# Mutating a nanobody against a Leeia restriction endonuclease domain-containing protein

Target sequence, possibly one domain of the Leeia protein: MRNPNTDILHVLERSDMIQFNGEYARPDFLYVPAEDEPSHPDDVVLEISVADDEVDFTLSELENAKPLGEGSYLLEDRGLLRCLSSAILH

Starting nanobody sequence: EVQLVESGGGLVQPGGSLRLSCAASGVTFSDSRIGWFRQAPGKGREFVATHYDLRSVLRTNYADSVKGRFTISRDNAGNSVYLQMNSLRAEDTAVYYCLFRNLRRSLPFEQYDYWGQGTQVTVSS

Predicted starting complex, target first:
């Protein structure tokens, strides 16, 4: 059973741009487990490119994200992730 | 273009075995999820088994209802995925679908689930 914060993964599926701690980033890799598929909290499920660096996020980190509204999420000990769409940005 | 073609379905008695095949073209198995779902009449599609390669971490997942009876595998030389189904039961009767998803995103977003046409498995005495 997914926790109430798994909607960040579904928001990410619809996003084509991310801000991570104020830096624009591209989602290079995203895995969203199926509803009835076993999940592994230590799996890397999101990879983004920020200033030529790769930054990885585990399933547990994203499941524990605190929604701040308007596609923004606070990741404990990681910072702020803002999920954006090119249609919204324009 | 991703294309998936399932085969190997048929009629089998309870306790019997079948091996399903999924011939996949246009796929790269790295950073991908491939596997099997099934749909019984009047129900939604149900997860059965997946194999995925996530940053070179290989994982295999099974639904509880099939664990210990079904085994997913892949052919390293050909783009094929298999589902070995043993100790079949009447409740395993369904159309079985192969699924592929590329987990590496590209811009614009083109990350889709690709499904085959399905292959019928019927378990009946």
């Amino acid at each position: 059973m997914r926790n109430p914060n798994t909607d960040i993964l579904h928001v990410l599926e619809r996003s084509d741009m991310i801000q991570f701690n104020g830096e624009y980033a591209r989602p290079d890799f995203l895995y969203v487990p199926a509803e009835d598929e076993p999940s592994h909290p230590d799996d890397v499920v999101l990879e983004i490119s920020v200033a030529d660096d790769e930054v990885d996020f585990t399933l547990s980190e994203l499941e524990n994200a605190k929604p701040l509204g308007e596609g923004s999420y606070l990741l404990e000990d990681r910072g702020l992730l803002r999920c954006l769409s090119s249609a919204i940005l324009h | 273009e991703v294309q998936l073609v399932e085969s190997g379905g048929g009629l089998v008695q309870p306790g019997g075995s079948l091996r399903l095949s999924c011939a996949a073209s246009g796929v790269t198995f790295s950073d991908s999820r491939i596997g099997w779902f099934r749909q019984a009449p009047g129900k939604g599609r149900e997860f059965v088994a997946t194999h995925y390669d996530l940053r070179s971490v290989l994982r295999t997942n099974y639904a509880d209802s099939v664990k210990g009876r079904f085994t997913i595998s892949r052919d390293n030389a050909g783009n094929s995925v298999y589902l070995q189904m043993n100790s079949l039961r009447a409740e395993d009767t369904a159309v079985y679908y192969c699924l592929f998803r590329n987990l590496r995103r590209s811009l614009p977003f083109e990350q889709y689930d690709y499904w085959g046409q399905g292959t019928q498995v019927t378990v009946s005495s």

The site combined a strand bearing the target's Phe29, Leu30 and Tyr31 with many acidic residues, including Glu13, Glu37, Asp43, Glu47, Glu54 and Asp56. The starting nanobody met it with all three binding loops (CDR1 to CDR3) and part of its framework. Residues are numbered sequentially along each chain, not by an antibody scheme.

All structures and outcomes here were computed, and none was tested experimentally. Each round mutated the parent sequence, the best nanobody up to that point, and was compared with it.

## Round 1: Arg33 to Gln, Ile34 to Val

In CDR1, Arg33 lay against the target's Tyr31 and formed a salt bridge with its Glu37, while Ile34 had no steady contact. The predicted binding verdict on this pair was unfavorable. The variant could not be placed reliably on the target, leaving the cause open, and both mutations were dropped.

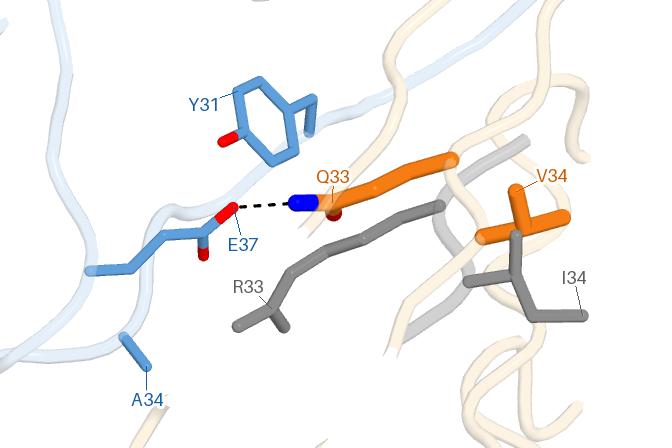
Arg33 to Gln and Ile34 to Val near target Tyr31, Ala34 and Glu37, with old side chains gray, new ones orange and target residues blue. Throughout, dashed lines are the polar contacts of just the one model drawn; the text counts only contacts that most of the models share.

## Round 2: Asp31 to Trp, Arg55 to His

Asp31 in CDR1 touched the target's Phe29, and Arg55 in CDR2 formed salt bridges with its Glu47, Glu54 and Asp56. Once the mutations were introduced, the predicted interaction weakened, and they were discarded. No dependable structure emerged. Histidine is shorter than arginine and mostly uncharged, so it may have served the acidic cluster poorly, though the tryptophan could also have been responsible.

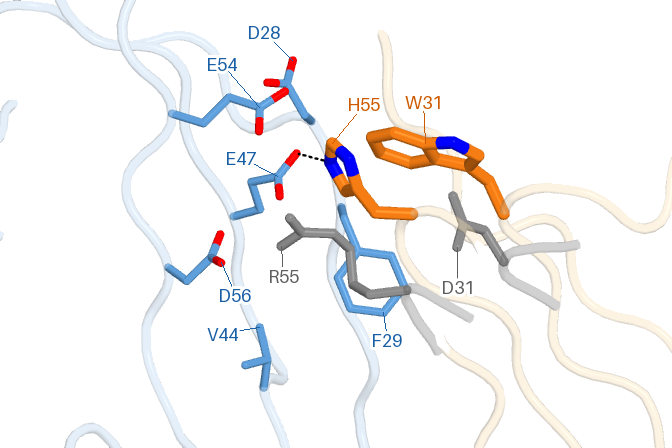
Arg55 to His and Asp31 to Trp, with target Phe29, Glu47, Glu54 and Asp56.

## Round 3: Leu54 to Ile, Glu110 to Arg

Leu54 in CDR2 rested against the target's Phe29, Tyr31 and Asp43; Glu110 in CDR3 had no regular partner. With both mutations installed, the nanobody was predicted to be a roughly equivalent binder. Its placement was too uncertain to interpret, and the parent sequence stayed.

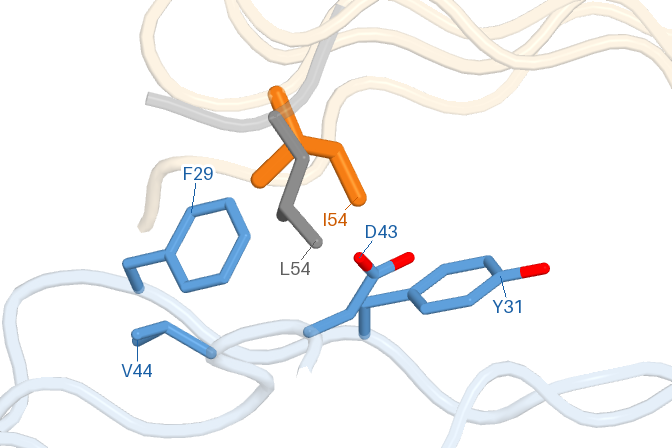
Leu54 to Ile, with target Phe29, Tyr31, Asp43 and Val44.

## Round 4: Asp31 to Gln, Leu54 to Phe

The nanobody's Asp31 and Leu54 both touched the target's Phe29, with Leu54 also reaching Tyr31 and Asp43. The mutations left a weaker predicted binder and were not kept. Both added bulk near the same aromatic ring, but without a trustworthy pose, crowding remained a guess.

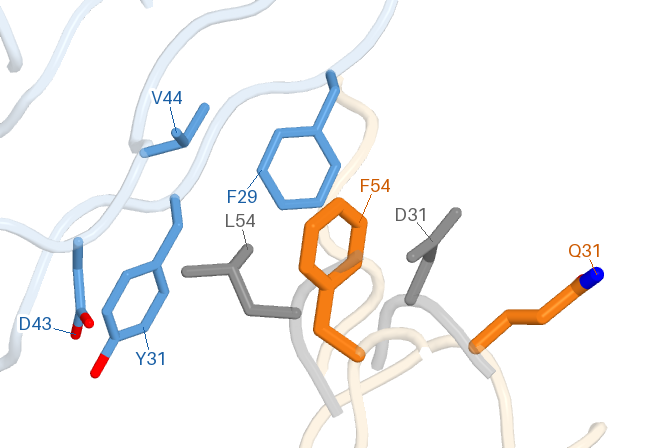
Leu54 to Phe and Asp31 to Gln, laid onto the earlier design's pose beside target Phe29, Tyr31 and Asp43.

## Round 5: Val57 to Gly, Arg105 to Phe

Val57 in CDR2 made no steady contact. Arg105 in CDR3 hydrogen-bonded to the backbone of the target's Glu13 and Ser15, touched Glu13 and Leu30, and paired backbone to backbone with Asp28. In this variant, the modelled bond with the target was stronger than in the parent sequence, and both mutations were carried forward.

Phe105 settled against the target's Leu12, Pro27 and Leu30, a nonpolar patch that plausibly suited a ring better than a charge. Gly57 made no lasting contact, but may have changed the loop's flexibility. Nearby, Arg55 gained a salt bridge to target Asp28 and a backbone hydrogen bond with Glu47, while the nanobody's Thr50 and Tyr52 lost hydrogen bonds.

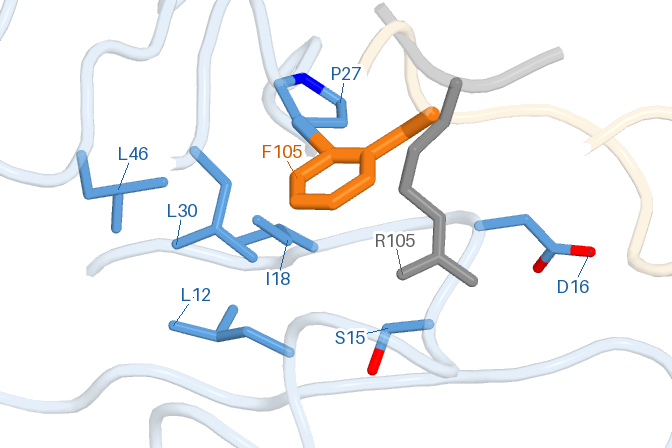
Arg105 to Phe, with the old binder laid onto the new pose beside target Leu12, Pro27 and Leu30.

## Round 6: Asp31 to Asn, Arg33 to Ala

By now the nanobody's Asp31 had no steady contact, and Arg33 touched only the target's Tyr31. The computed verdict on binding was favorable, and this variant became the parent sequence.

Asn31 lay against target Phe29, and Ala33 kept the Tyr31 contact. Elsewhere, Leu54 reached target Val45, and Arg101 lost its salt bridge to Glu13. Removing a negative charge near an acidic target may have helped, as may trimming an arginine that no longer had a salt bridge; the effects were not separated.

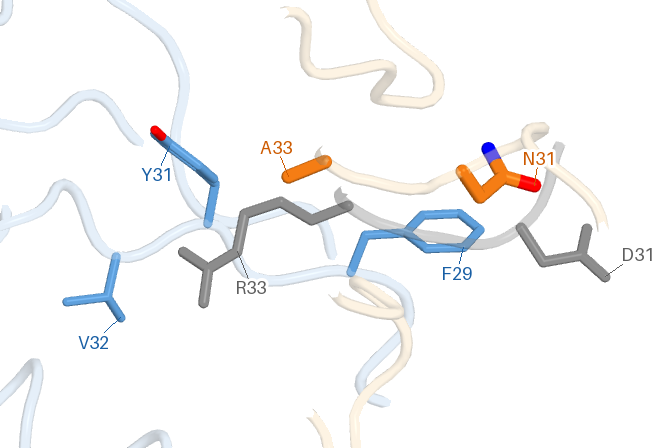
Arg33 to Ala and Asp31 to Asn, with target Phe29, Tyr31 and Val32.

## Round 7: Arg104 to Ala, Tyr112 to Arg

In CDR3, Arg104 now leaned on the target's Phe29, and Tyr112 had no consistent partner. Once these mutations were made, the predicted interaction strengthened, and both were kept. Ala104 preserved the Phe29 contact, suggesting that a long side chain was unnecessary there. Arg112 added a hydrogen bond to the backbone of target Glu13. Either change could have supplied the gain.

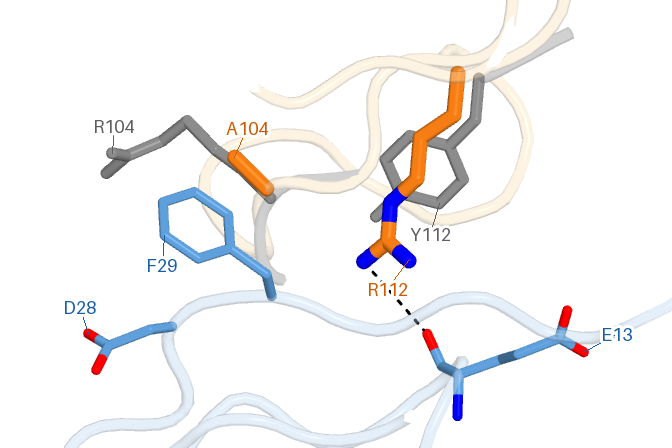
Arg104 to Ala and Tyr112 to Arg, with target Glu13, Asp28 and Phe29.

## Round 8: Leu54 to Met, Ser56 to Gly

In CDR2, Leu54 sat against the target's Val45 and Glu47, and Ser56 hydrogen-bonded with Glu47 through both backbone and side chain. With the pair installed, the nanobody was expected to be an inferior binder, so the parent sequence stood. Met54 kept leucine's contacts and added Phe29, but Gly56 only grazed Glu47. Losing the serine's hydrogen bonds was a plausible cost, though methionine may have contributed.

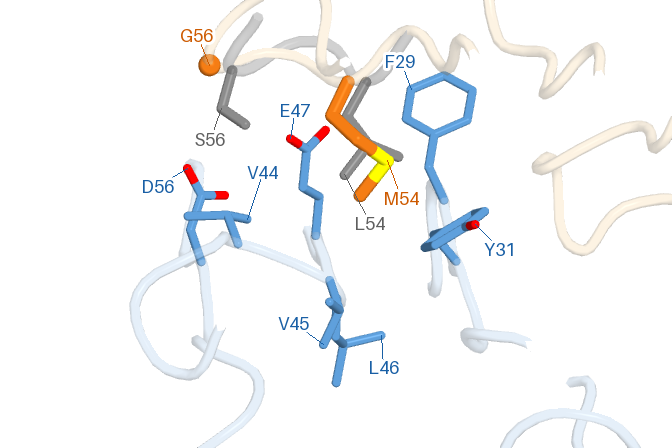
Leu54 to Met and Ser56 to Gly, with target Phe29, Val45 and Glu47.

## Round 9: Ser56 to Arg, Phe109 to Tyr

Ser56 tied CDR2 to the target's Glu47, and Phe109 in CDR3 rested on its Glu13 and Arg14. These mutations left the nanobody weaker in predicted binding and were set aside.

Arg56 formed salt bridges with target Glu54 and Asp56, and Tyr109 added a hydrogen bond to Arg14. However, serine's side-chain bond to Glu47 disappeared, and the nanobody's Arg55 and Phe105 no longer nestled against target Asp28. The new polar contacts may not have repaid those losses.

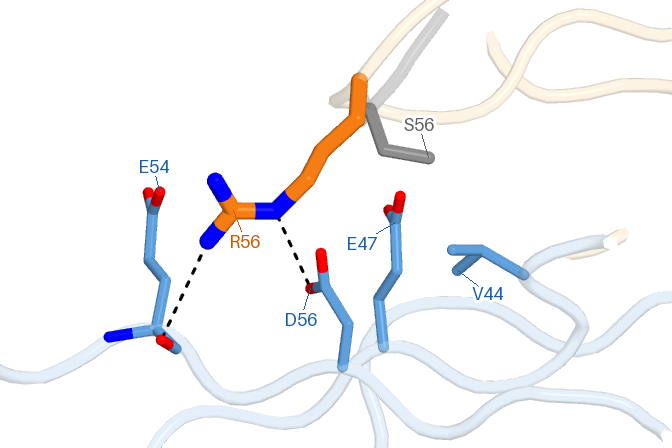
Ser56 to Arg, with target Val44, Glu47, Glu54 and Asp56.

## Round 10: Leu107 to Val

Leu107 in CDR3 no longer had a steady contact with the target. In the valine variant, predicted binding was stronger than in the parent sequence, and the mutation was adopted. Val107 made no steady contact either, so the interface did not explain the gain; an effect on loop shape was possible.

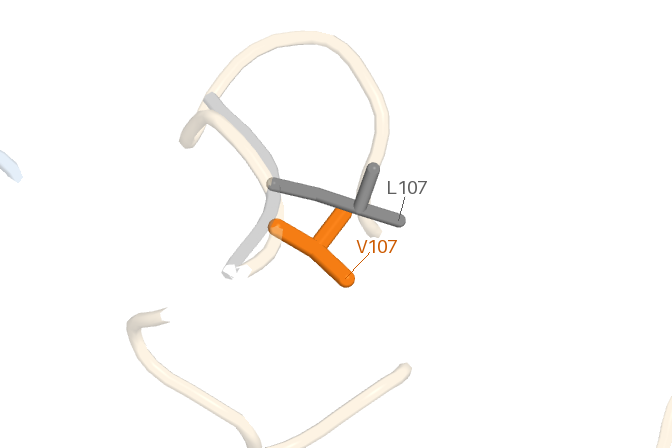
Leu107 to Val, with no target residue close enough to draw.

## Round 11: Tyr52 to Glu, Phe105 to Tyr

Tyr52 in CDR2 touched the target's Tyr31. Phe105 lay against target Pro27, Asp28, Phe29, Leu30 and Leu46, and shared a backbone hydrogen bond with Asp28. The predicted verdict was strongly unfavorable, and neither mutation was kept. No reliable pose was found. An added negative charge near an acidic surface and a hydroxyl in a nonpolar patch were both plausible liabilities.

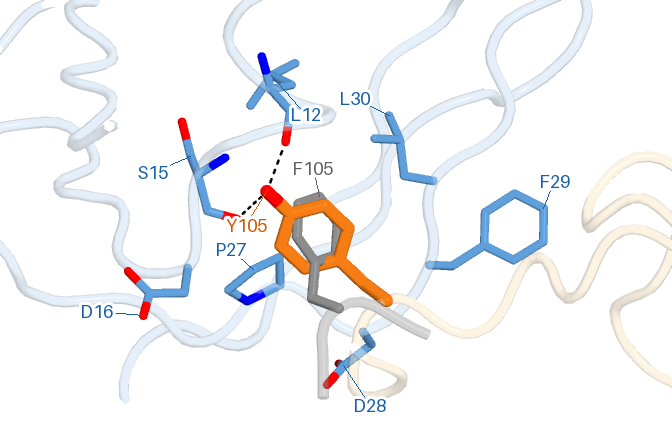
Phe105 to Tyr, with target Leu12, Pro27, Asp28, Phe29 and Leu30.

## Round 12: Leu54 to Phe

The nanobody's Leu54 rested on the target's Val45 and Glu47. Once phenylalanine alone was introduced, the computed interaction weakened sharply, and leucine was retained. The ring touched much more of the target, spanning Phe29 to Tyr31 and Val44 to Glu47. It may have been too bulky for the space between these segments, which would also fit round 4. More contact did not mean a better fit.

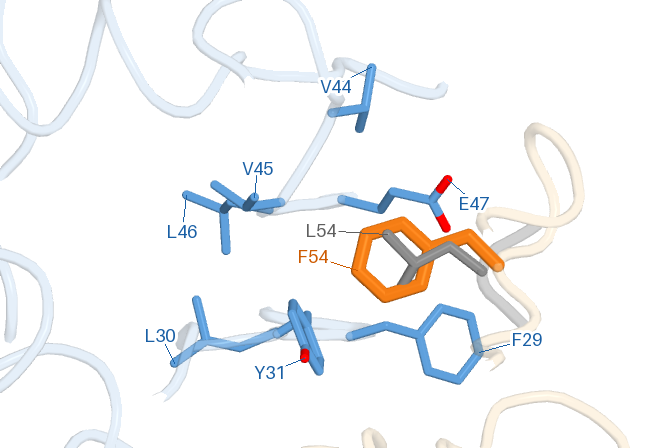
Leu54 to Phe, with target Phe29 to Tyr31 and Val44 to Glu47.

## Round 13: Tyr52 to Asn, Phe105 to Tyr

The nanobody's Tyr52 met the target's Tyr31, while Phe105 occupied the patch around Pro27, Leu30 and Leu46. With these mutations installed, it was predicted to be a far inferior binder, and both were dropped.

Asn52 still touched Tyr31. Tyr105 hydrogen-bonded to the backbone of target Leu12 and reached Ser15, but lost Leu46, as if its hydroxyl had redirected the ring. Like round 11, this variant also removed the aromatic ring at 52, so the blame could not be assigned.

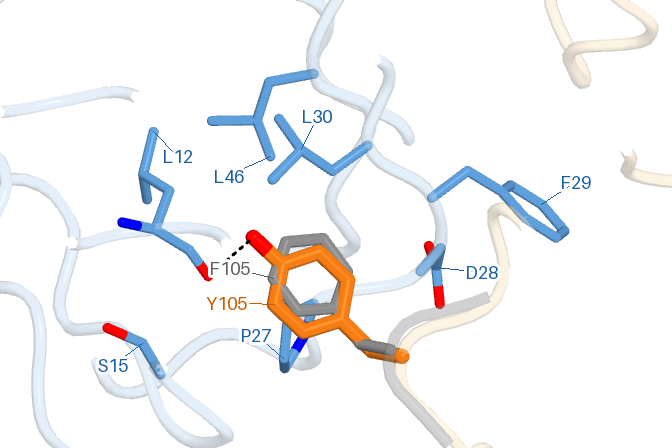
Phe105 to Tyr, with target Leu12, Ser15, Pro27, Leu30 and Leu46.

## Round 14: Gln111 to Glu

Gln111 in CDR3 had no lasting target contact at this stage. The mutation left an about equally good predicted binder and was not adopted. Glu111 also lacked a partner, which probably explained why its charge was tolerated.

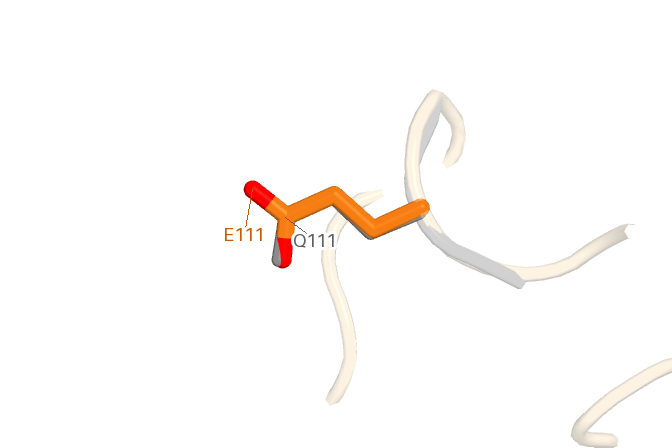
Gln111 to Glu, with no target residue near enough to show.

## Round 15: Ser56 to His, Arg112 to Asp

The nanobody's Ser56 touched target Val44 and hydrogen-bonded with Glu47, while Arg112 bonded to the backbone of Glu13. In this variant, the modelled bond with the target was far weaker than in the parent sequence, which was retained. The pose was uncertain. Histidine may have fitted serine's place poorly, and aspartate could not donate arginine's hydrogen bond and may have been repelled by Glu13.

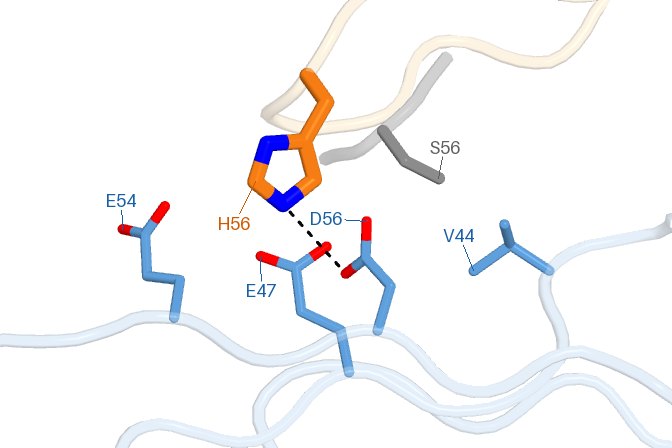
Ser56 to His, with target Val44, Glu47, Glu54 and Asp56.

## Round 16: Leu58 to Pro, Gln111 to Glu

Neither Leu58 in CDR2 nor Gln111 in CDR3 steadily touched the target. The predicted binding verdict was neutral, and the parent sequence stayed. The new residues made no steady contact either, though Leu54 picked up target Val44. The loop apparently tolerated proline's rigid backbone here.

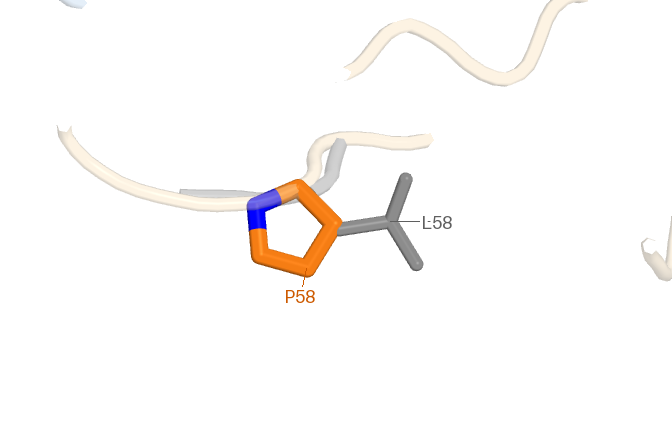
Leu58 to Pro, with no target residue within drawing range.

## Round 17: Ile34 to Met

Ile34 in CDR1 had no regular target partner. Once methionine was introduced, the predicted interaction persisted essentially unaltered, and the mutation was not kept. Met34 likewise found no partner, and a new hydrogen bond from the nanobody's Thr50 to target Tyr31 brought no evident benefit.

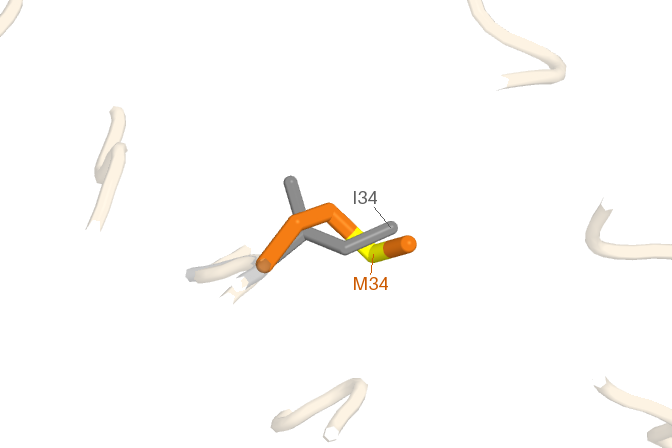
Ile34 to Met, with no target residue close enough to appear.

## Round 18: Arg59 to Ile, Leu103 to Asp

Arg59 in CDR2 formed a salt bridge with the target's Asp43. Leu103 in CDR3 lay against its Leu30 and Tyr31 and paired backbone to backbone with Leu30. With both mutations installed, the nanobody was expected to be a much inferior binder, and they were discarded.

Ile59 touched Asp43 but could not pair with its charge. Asp103 touched only Phe29, losing both the nonpolar contacts and the backbone bond. Each swap seemed to mismatch its surroundings, and new Thr50 and Tyr52 contacts on the nanobody did not compensate.

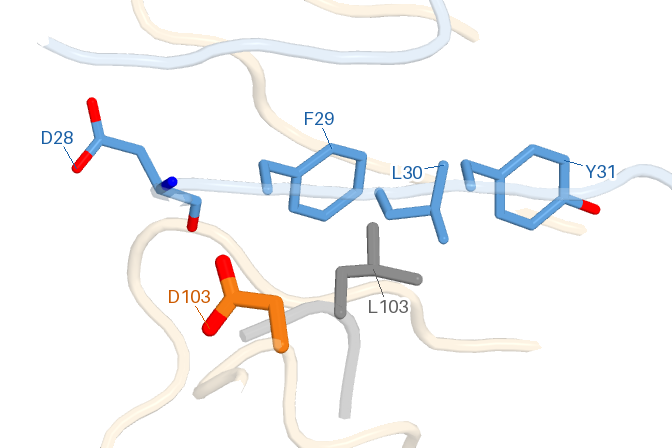
Leu103 to Asp, with target Asp28, Phe29, Leu30 and Tyr31.

## Round 19: Asn31 to Ile, Arg112 to Gly

The nanobody's Asn31 rested on target Phe29, and Arg112 hydrogen-bonded to the backbone of Glu13. The mutations left a far weaker predicted binder and were dropped. No credible pose emerged. Glycine removed the side chain that had reached Glu13, a possible cause, although isoleucine's share was unknown.

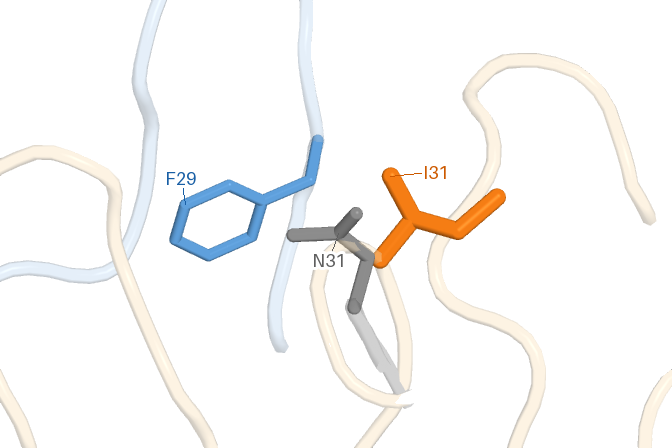
Asn31 to Ile, with target Phe29.

## The resulting nanobody and what the target favored

The best design was the one made in round 10. It carried Asn31, Ala33, Gly57, Ala104, Phe105, Val107 and Arg112, had a confidently modelled interface, and was predicted to bind far better than the starting nanobody.

Final sequence: EVQLVESGGGLVQPGGSLRLSCAASGVTFSNSAIGWFRQAPGKGREFVATHYDLRSGLRTNYADSVKGRFTISRDNAGNSVYLQMNSLRAEDTAVYYCLFRNLAFSVPFEQRDYWGQGTQVTVSS

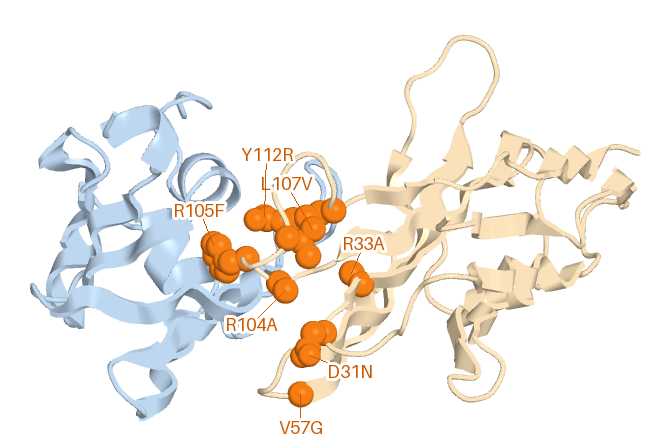
The whole final complex, with the target pale blue, the nanobody pale orange and side chains that differ from the start as orange spheres.

The predictions favored a nonpolar CDR3 core, with Leu103 and Phe105 covering the target's strand around Leu30 and hydrogen-bonding to its backbone. Beside the target's Phe29 and Tyr31, they favored the compact Asn31, Ala33 and Ala104, together with the aromatic Tyr52 and a leucine-sized residue at 54.

Around that core, they favored well-placed hydrogen-bond donors and positive charges: Arg55 in the target's cluster of Asp28, Glu47, Glu54 and Asp56, a small hydroxyl from Ser56 at Glu47, Arg59 at Asp43, and Arg112 at the Glu13 backbone. Framework Phe47 and Asn61 held the target loop around Glu37 but were never varied.

The clearest thing to avoid was phenylalanine at 54. Paired mutations gave less certain warnings against replacing Tyr52, Arg55, Ser56, Arg59 or Arg112, adding a hydroxyl at 105, or putting an acid at 103. Despite the target's acidity, the predictions favored positive charge only selectively: the best design had shed three arginines and gained one.